# Design review: a minibinder against ribosomal protein L11 methyltransferase

The site on this ribosomal protein L11 methyltransferase from Myxococcota posed a problem of mixed chemistry. Built largely from loops, it set hydrophobic side chains among charged residues and exposed backbone, so a binder had to cover the greasy patches without stranding polar groups. All structures and binding effects described here were computed, and none was measured.

Target sequence: MAGAVAQALRAGRSPRNHDFDRFLPDDLRRVSAQFWTPIEVAVRAAQWLDELDVRTVVDVGSGAGKFCVAAALAGRSHFTGIEQRSRLVMAARGLARVYEIEDRVRFVEAALGRAEVPRADAYYFFNPFGENLFGREDHLDDDVELGVDRYQRDTAAAEELLNEAPLGTYLLTYNGFGGRVPDSYDEVRVDRELPNVLRMWRKARLVAAGPGLRADEL

Starting design, a minibinder of 69 residues: MKIYKTIEELDKFAERLQKRIDKAKKDLKDPDKAKKAEAQARYLAEQYENVMELRAYAEEAEKYLKENE

Co-folded model of the target and the binder:
């Protein structure tokens, strides 16, 4: 069964999310549409990555590994997923094993900003921080305040990662980044024929152009 | 050209986002809420921009299809 889904992805087709997701643990499968990248988006991302000869990709907040596994099957890139929750990392490794793609996909248990993120040709973000601002804060404990502080730290860590990347680094986002993409990056791709907007940027400058002029830009 | 959401669906979503943006803007006036509200407003503005881009594409696609009947 996984073989047929994998073959469809290798052929450039988009299998249904339900068919791909049947190899996730039941509780994760039930929330997949809410939390993780749709297969059609992963296929489109893989096409762009192949067209631009991007060889290595880091998925920040890789969850149960859906993007990494689907995009690796649909294209040629190597993927590293960064995920802090041990259970999700284990599920993602299991998914990669079922789909027999472990030679191009790996997962690291780590938090952005607490561990060194591997250098890659591209970084992928799928709205990794936004729900920290709204969701369970209505449960009204100190987690609400820590949620905003954590969101800001995660966003700052992501911006630092992008600012430190060499010229020519790509950034992909689906359903937003959670803030502003640094001005050192120029948008090079956009797809509006998906459930939300898939965007790709390329780092074109070593310093951000910023809301104001920097003294050294003159 | 493929459209996942109709213009009507996108307008309803945009309306819900605008209400949430308006709440965040109101909360900016409260010093105790301002830090969180600023982050919320930026996040919601990004979502709104994406909805408007999808809406513009849907309008373009509907015009094209109508002209090519």
């Amino acid at each position: 069964m996984a073989g047929a889904v994998a073959q469809a992805l290798r052929a450039g087709r988009s299998p249904r999310n339900h068919d791909f997701d049947r190899f996730l643990p039941d509780d994760l499968r039930r929330v997949s549409a809410q939390f993780w990248t749709p297969i059609e988006v992963a296929v489109r991302a893989a096409q762009w990555l192949d067209e631009l000869d991007v060889r290595t990709v880091v998925d920040v907040g890789s969850g149960a590994g859906k993007f990494c596994v689907a995009a690796a099957l649909a294209g040629r890139s190597h993927f590293t997923g960064i995920e802090q929750r041990s259970r999700l990392v284990m599920a993602a490794r299991g998914l990669a094993r079922v789909y027999e793609i472990e030679d191009r996909v790996r997962f690291v248990e780590a938090a952005l900003g607490r561990a060194e993120v591997p250098r890659a040709d591209a970084y992928y973000f799928f709205n990794p921080f936004g729900e920290n601002l709204f969701g369970r804060e209505d449960h009204l404990d100190d987690d609400v305040e820590l949620g905003v502080d954590r969101y800001q730290r995660d966003t700052a860590a992501a911006e630092e990662l992008l600012n430190e990347a060499p010229l020519g680094t790509y950034l992909l986002t689906y359903n937003g980044f959670g803030g502003r993409v640094p001005d050192s990056y120029d948008e090079v791709r956009v797809d509006r024929e998906l459930p939300n907007v898939l965007r790709m940027w390329r780092k074109a400058r070593l310093v951000a152009a910023g809301p104001g002029l920097r003294a050294d830009e003159l | 050209m493929k459209i996942y959401k109709t213009i009507e669906e996108l307008d309803k979503f945009a309306e819900r986002l605008q209400k949430r943006i308006d709440k965040a803007k109101k909360d900016l006036k409260d010093p105790d809420k301002a830090k969180k509200a600023e982050a919320q407003a930026r996040y919601l503005a990004e979502q709104y921009e994406n909805v408007m881009e999808l809406r513009a594409y849907a309008e373009e696609a509907e015009k094209y299809l109508k002209e090519n009947e």

The binder's second helix initially supplied most of the interface. Its early turns lay against target Leu133, Phe134 and Val148, its middle crossed the target's Asn175 loop, and its far end reached the target segment from Arg192 to Arg199. The binder's N-terminal loop met that segment too. Each step below mutated the working design, meaning the best design so far, and was compared with it.

## The second helix

Step 1 combined Q40E and L54F, and predicted binding was judged worse than that of the working design. Binder Gln40 had hydrogen-bonded to the backbone of target Leu133 and rested on Phe134, while binder Leu54 lay against target Arg192, Asn196 and Val197. The variant could not be placed reliably. Glutamate lacks the amide's donor and phenylalanine needs more room than leucine, so either could have been responsible.

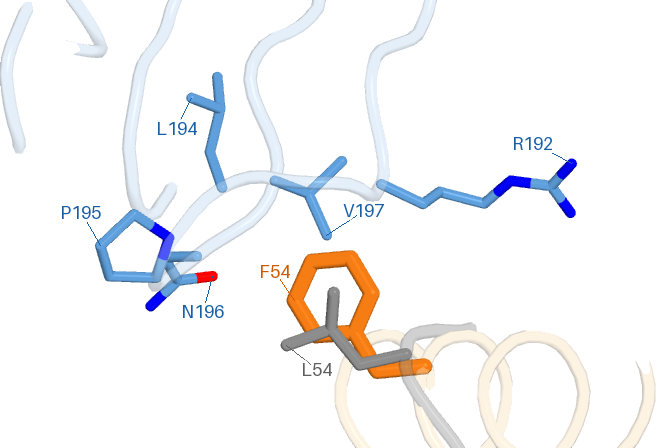
L54F laid onto the earlier pose near target Arg192, Asn196 and Val197, with the old side chain gray, the new one orange and target residues blue. These views use one predicted model apiece and draw its polar contacts as dashes; some don't hold up in repeat predictions, and the text doesn't count them.

Step 2, N50L, amounted to a predicted setback. Binder Asn50, partway along the helix, had touched target Val197 and hydrogen-bonded to Arg199. Leucine cannot make that bond, which may explain why no dependable pose emerged in this background.

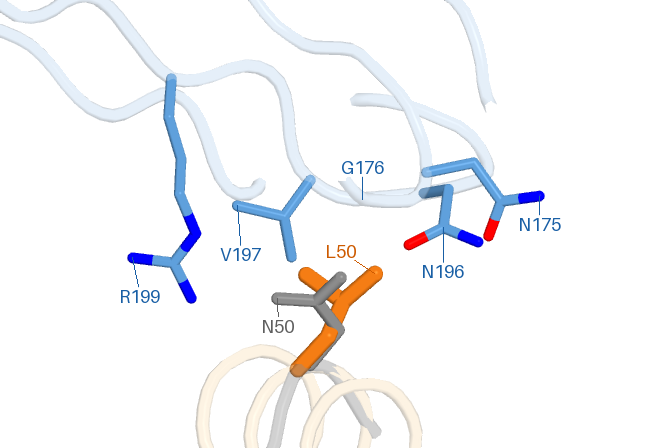
N50L overlaid on the earlier pose, beside target Asn175, Val197 and Arg199.

## The N-terminal loop and positions in both helices

Step 3 paired Y4K with K36L, and predicted affinity was similar, so neither was kept. Binder Tyr4, in the loop, had hydrogen-bonded to target Glu40 and lain against Leu194 and Pro195, whereas lysine found no lasting partner. In the second helix, binder Leu36 kept target Val148 and added Leu133. Binder Glu46 also let go of target Gly176 and Gly178, and binder Asn50 switched its hydrogen bond from target Arg199 to Asn175. Gains and losses may have cancelled.

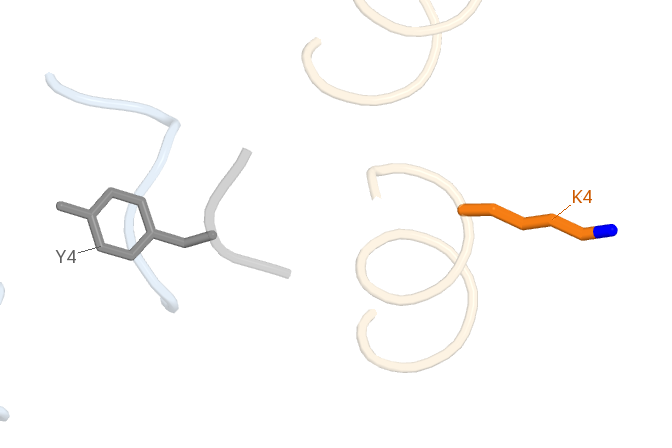
Y4K with the old binder laid onto the new pose, and no target residue near enough to draw.

Step 4 tested Y4K alone, and the predicted outcome was a loss of affinity. Without the tyrosine's ring and hydroxyl, the binder had no well-defined placement. Comparison with step 3 suggested that K36L had compensated there.

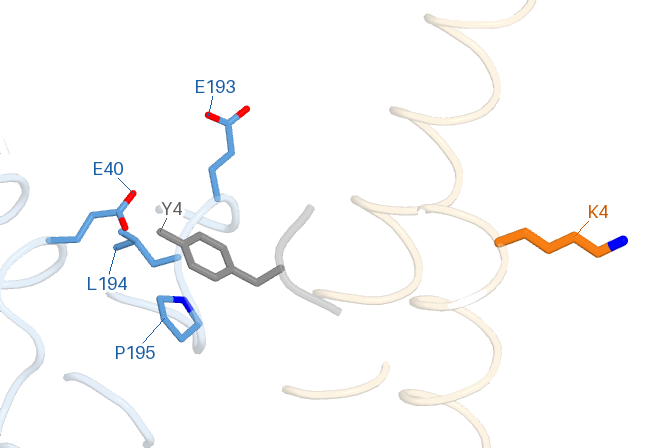
Y4K overlaid on the earlier pose, near target Glu40, Leu194 and Pro195.

In step 5, grafting K2R and R20N onto the working design loosened its modelled grip. Binder Lys2 had leaned on target Glu193, and binder Arg20, in the first helix, had only grazed target Phe134. The variant's pose was uncertain, and these modest contacts did not explain the loss.

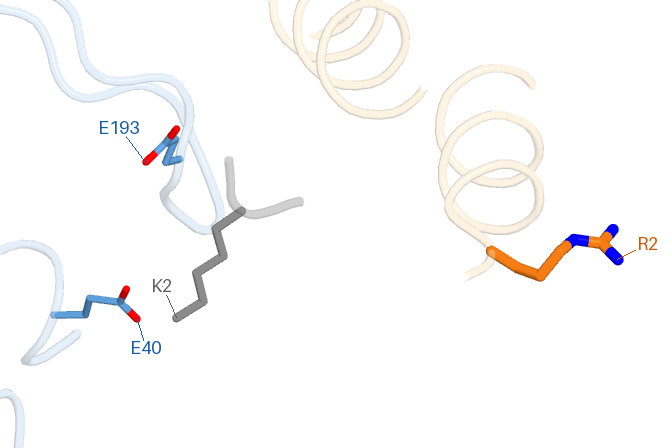
K2R overlaid on the earlier pose, with target Glu40 and Glu193.

The K5L variant of step 6 was judged worse in predicted binding. Binder Lys5 had hydrogen-bonded to the backbone of target Pro195. Leucine has no side-chain donor, and the lack of a convincing pose suggested that the loop relied on that tether at this stage.

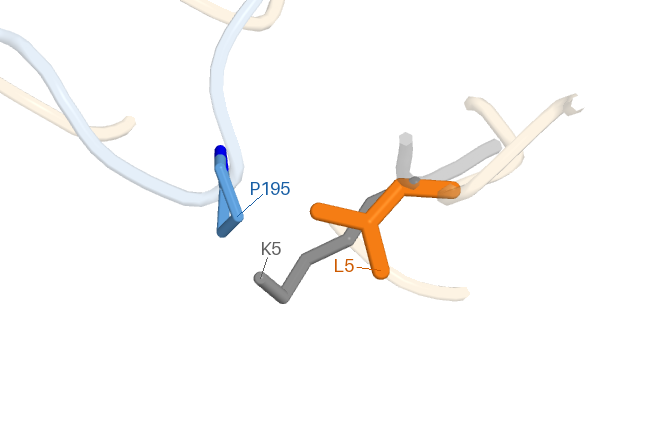
K5L overlaid on the earlier pose, next to target Pro195.

## The second helix opposite the target's arginines

Step 7, N50F, was a setback in the prediction and yielded no trustworthy pose. Like leucine, phenylalanine gave up the hydrogen bond to target Arg199, and its ring may also have been too bulky beside target Val197.

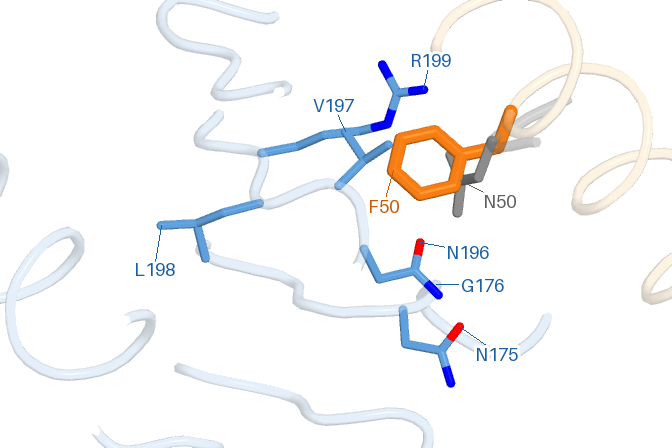
N50F overlaid on the earlier pose, among target Asn175, Val197 and Arg199.

With Y57I in step 8, predicted affinity was lower. Binder Tyr57, at the far end of the helix's contact surface, had lain against target Arg192 and Glu193 and hydrogen-bonded to the latter. Isoleucine offers neither a flat ring nor a hydroxyl, a plausible reason that the variant found no settled position.

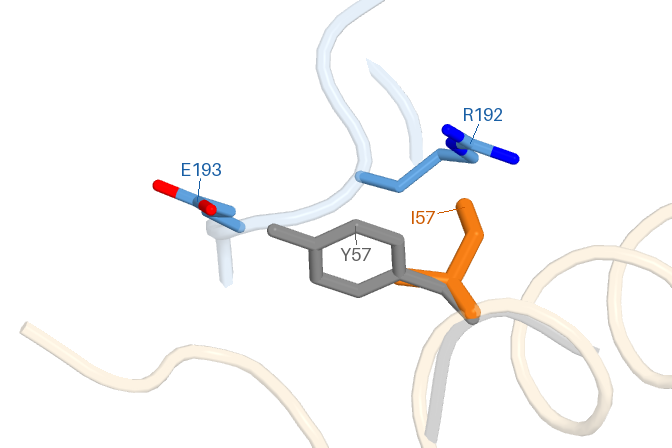
Y57I overlaid on the earlier pose, facing target Arg192 and Glu193.

For step 9, E49H with Y57D, the prediction was a loss of affinity, with no reliable pose. Binder Glu49 had made no persistent target contact. Aspartate at binder position 57 removed the ring and would bring negative charge near target Glu193, making it the likelier cause, although the mutations were not separated.

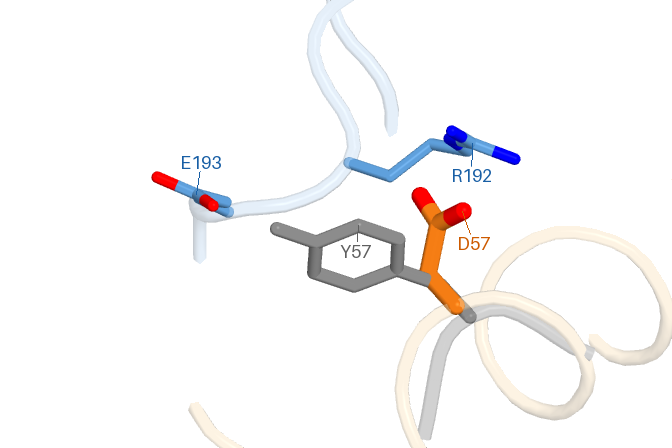
Y57D overlaid on the earlier pose, near target Arg192 and Glu193.

Introducing Y57L in step 10 weakened the predicted hold and left the placement unresolved. Leucine suits a helix better than isoleucine does, so the shared loss pointed to tyrosine's missing contacts more than to helix stability. The starting sequence remained the working design.

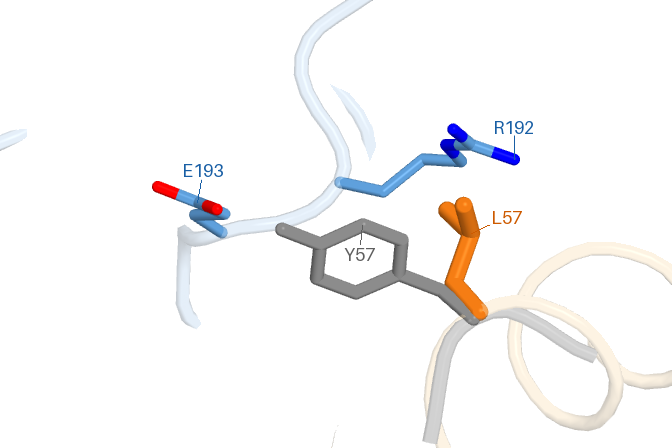
Y57L overlaid on the earlier pose, beside target Arg192 and Glu193.

## Around target Pro195 and Asn196

Step 11 combined Y4K with F13R, and predicted binding was judged better, so both entered the working design. Binder Phe13, in the first helix, had made no stable target contact, but arginine hydrogen-bonded to target Asn196 and the backbone of Pro195. Its length and multiple donors suit a loop with exposed acceptors.

Binder Lys4 again lost the tyrosine's contacts. Elsewhere, binder Lys36 gained target Leu133, binder Ala39 left target Tyr151, and binder Glu46 left target Gly176 and Gly178. Since Y4K alone had been unfavorable, F13R most likely supplied the gain.

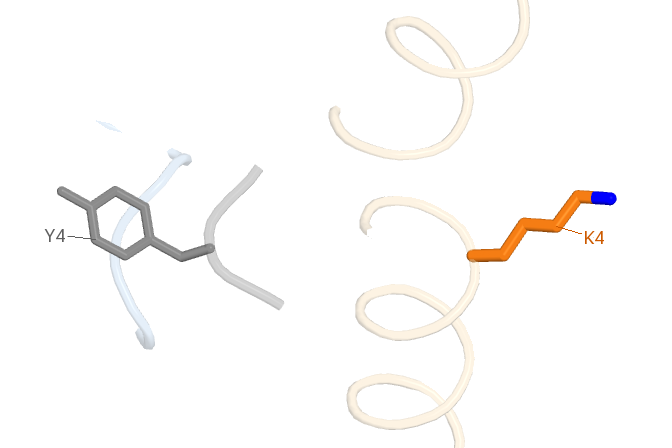
Y4K with the old binder laid onto the new pose, where no target residue lies close enough to show.

Step 12, R13T, was a large predicted setback, and the binder could no longer be placed with confidence. Threonine was probably too short to reach target Pro195 and Asn196. This supported the idea that arginine's hydrogen bonds had mattered more than the removal of phenylalanine.

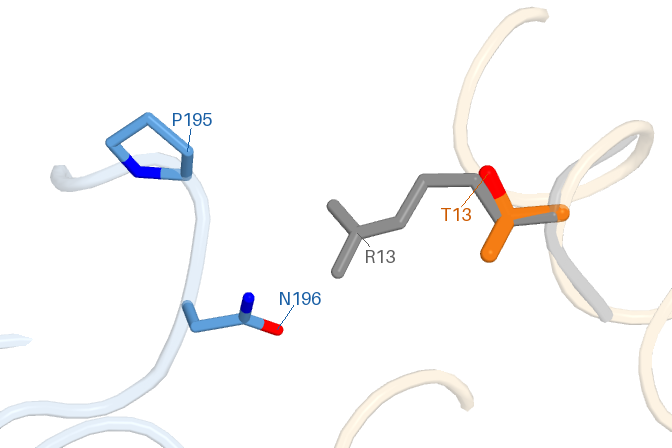
R13T overlaid on the earlier pose, with target Pro195 and Asn196.

## Along the face of the second helix

With K36L in step 13, predicted affinity was higher, and the mutation was kept. Binder Lys36 had been lying against target Leu133 and Val148. Leucine retained both and added target Val144, probably matching this hydrophobic patch better because it carried no charge needing water. That agreed with the compensation inferred from steps 3 and 4.

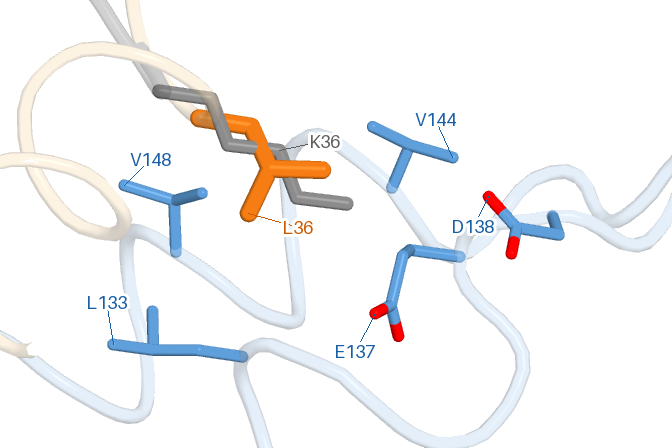
K36L among target Leu133, Val144 and Val148.

Step 14 returned to N50L, and the predicted outcome was a gain of affinity that was carried forward. By then binder Asn50 touched only target Val197 and no longer bonded to Arg199. Leucine covered target Asn175 as well as Val197, and binder Glu46 gained hydrogen bonds to the backbone of target Phe177 and Gly178. Unlike in step 2, there was no hydrogen bond to sacrifice, which may explain the reversal.

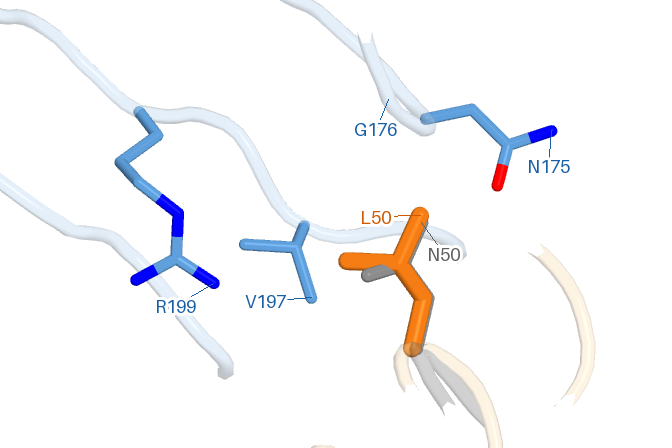
N50L with target Asn175, Gly176, Val197 and Arg199.

In step 15, grafting Y57V onto the working design greatly loosened its predicted grip, and tyrosine stayed. Valine still touched target Arg192 but lost both the packing and the hydrogen bond with Glu193. A small hydrophobic contact apparently could not replace a side chain spanning both residues.

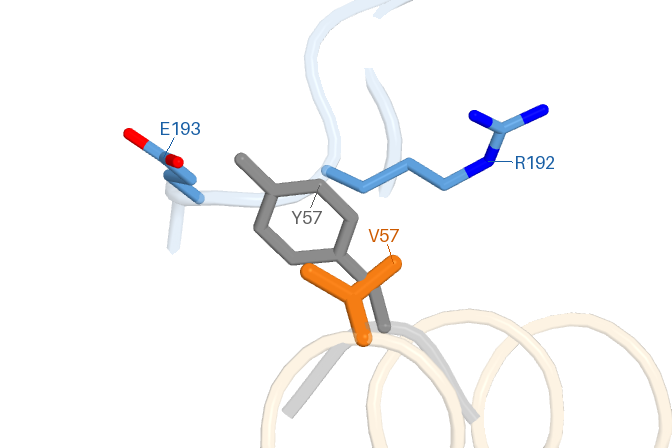
Y57V opposite target Arg192 and Glu193.

## Facing the target's Arg192 to Val197 loop

Step 16 revisited K5L, which was judged better in predicted binding and joined the working design. Binder Lys5 had by now lost the backbone bond it held going into step 6, so leucine could settle against the ring of target Pro195 at little apparent cost. Its neighbors engaged too: the backbone of binder Lys2 hydrogen-bonded to target Glu193, while binder Lys4 leaned on that residue and formed a salt bridge with target Glu40.

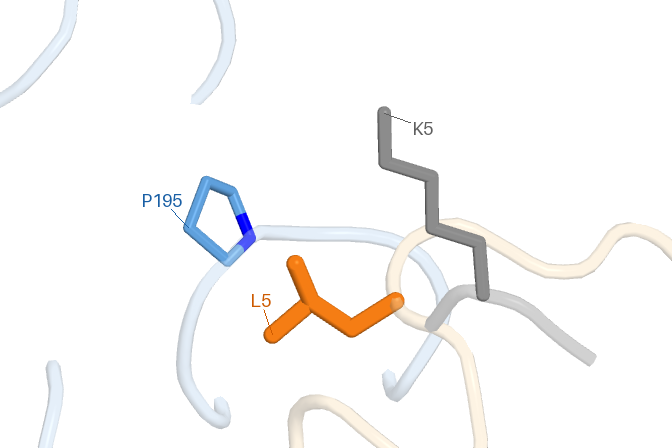
K5L beside target Pro195, with the old binder laid onto the new pose.

Step 17, L54F alone, was a large predicted setback and was discarded. Binder Leu54 had fitted among target Arg192, Asn196 and Val197, whereas the variant had no credible pose. The rigid ring probably overfilled that space. This could also account for step 1, leaving the effect of Q40E unknown.

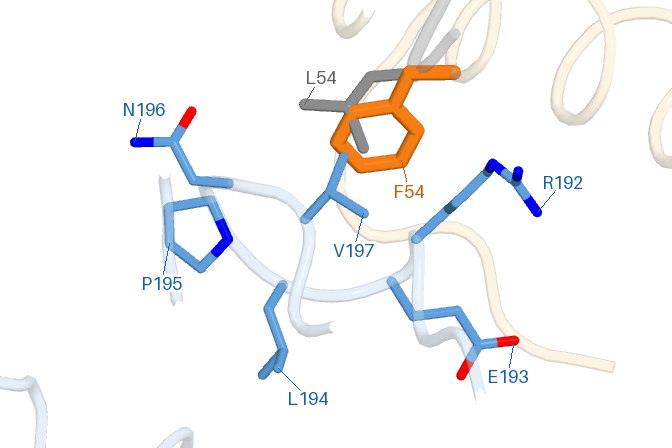
L54F overlaid on the earlier pose, near target Arg192, Asn196 and Val197.

## What the site asks of a binder

The best design came from step 16 and carried Y4K, K5L, F13R, K36L and N50L. Its predicted binding was far better than that of the start, and its interface was modelled with confidence.

Final sequence: MKIKLTIEELDKRAERLQKRIDKAKKDLKDPDKAKLAEAQARYLAEQYELVMELRAYAEEAEKYLKENE

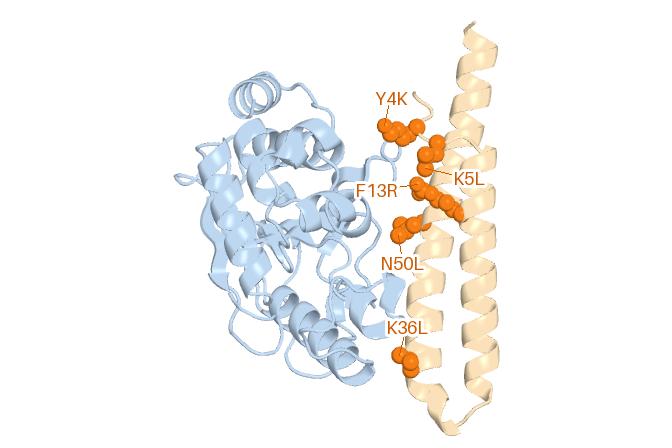
The whole final complex, with the target pale blue, the binder pale orange and side chains that differ from the start as orange spheres.

The predictions favored a long hydrogen-bond donor, arginine, at binder position 13 for target Pro195 and Asn196, and tyrosine at position 57 to span target Arg192 and Glu193. They favored leucine at the hydrophobic contacts: binder position 36 against target Leu133 and Val148, positions 50 and 54 around target Val197, and position 5 on target Pro195. Binder Lys4 eventually paired with target Glu40, but was unfavorable when introduced alone.

Unchanged residues completed the modelled interface. Binder Gln40, Tyr43 and Leu44 gathered around target Phe134, binder Glu46 and Gln47 bonded to the target's Asn175 loop, and binder Lys35 and Glu53 formed salt bridges with target Asp149 and with Arg192 and Arg199, respectively. None was mutated alone, so their importance was inferred only from contacts.

The predictions argued against phenylalanine at binder position 54 and, in the starting background, at 50, against threonine at 13, and against aliphatic or, less certainly, acidic replacements at 57. Leucine at positions 5 and 50 was favored only after the original side chains had lost their hydrogen bonds. Overall, the predictions favored keeping polar residues while they had bonding partners, and reconsidering them once the pose had shifted.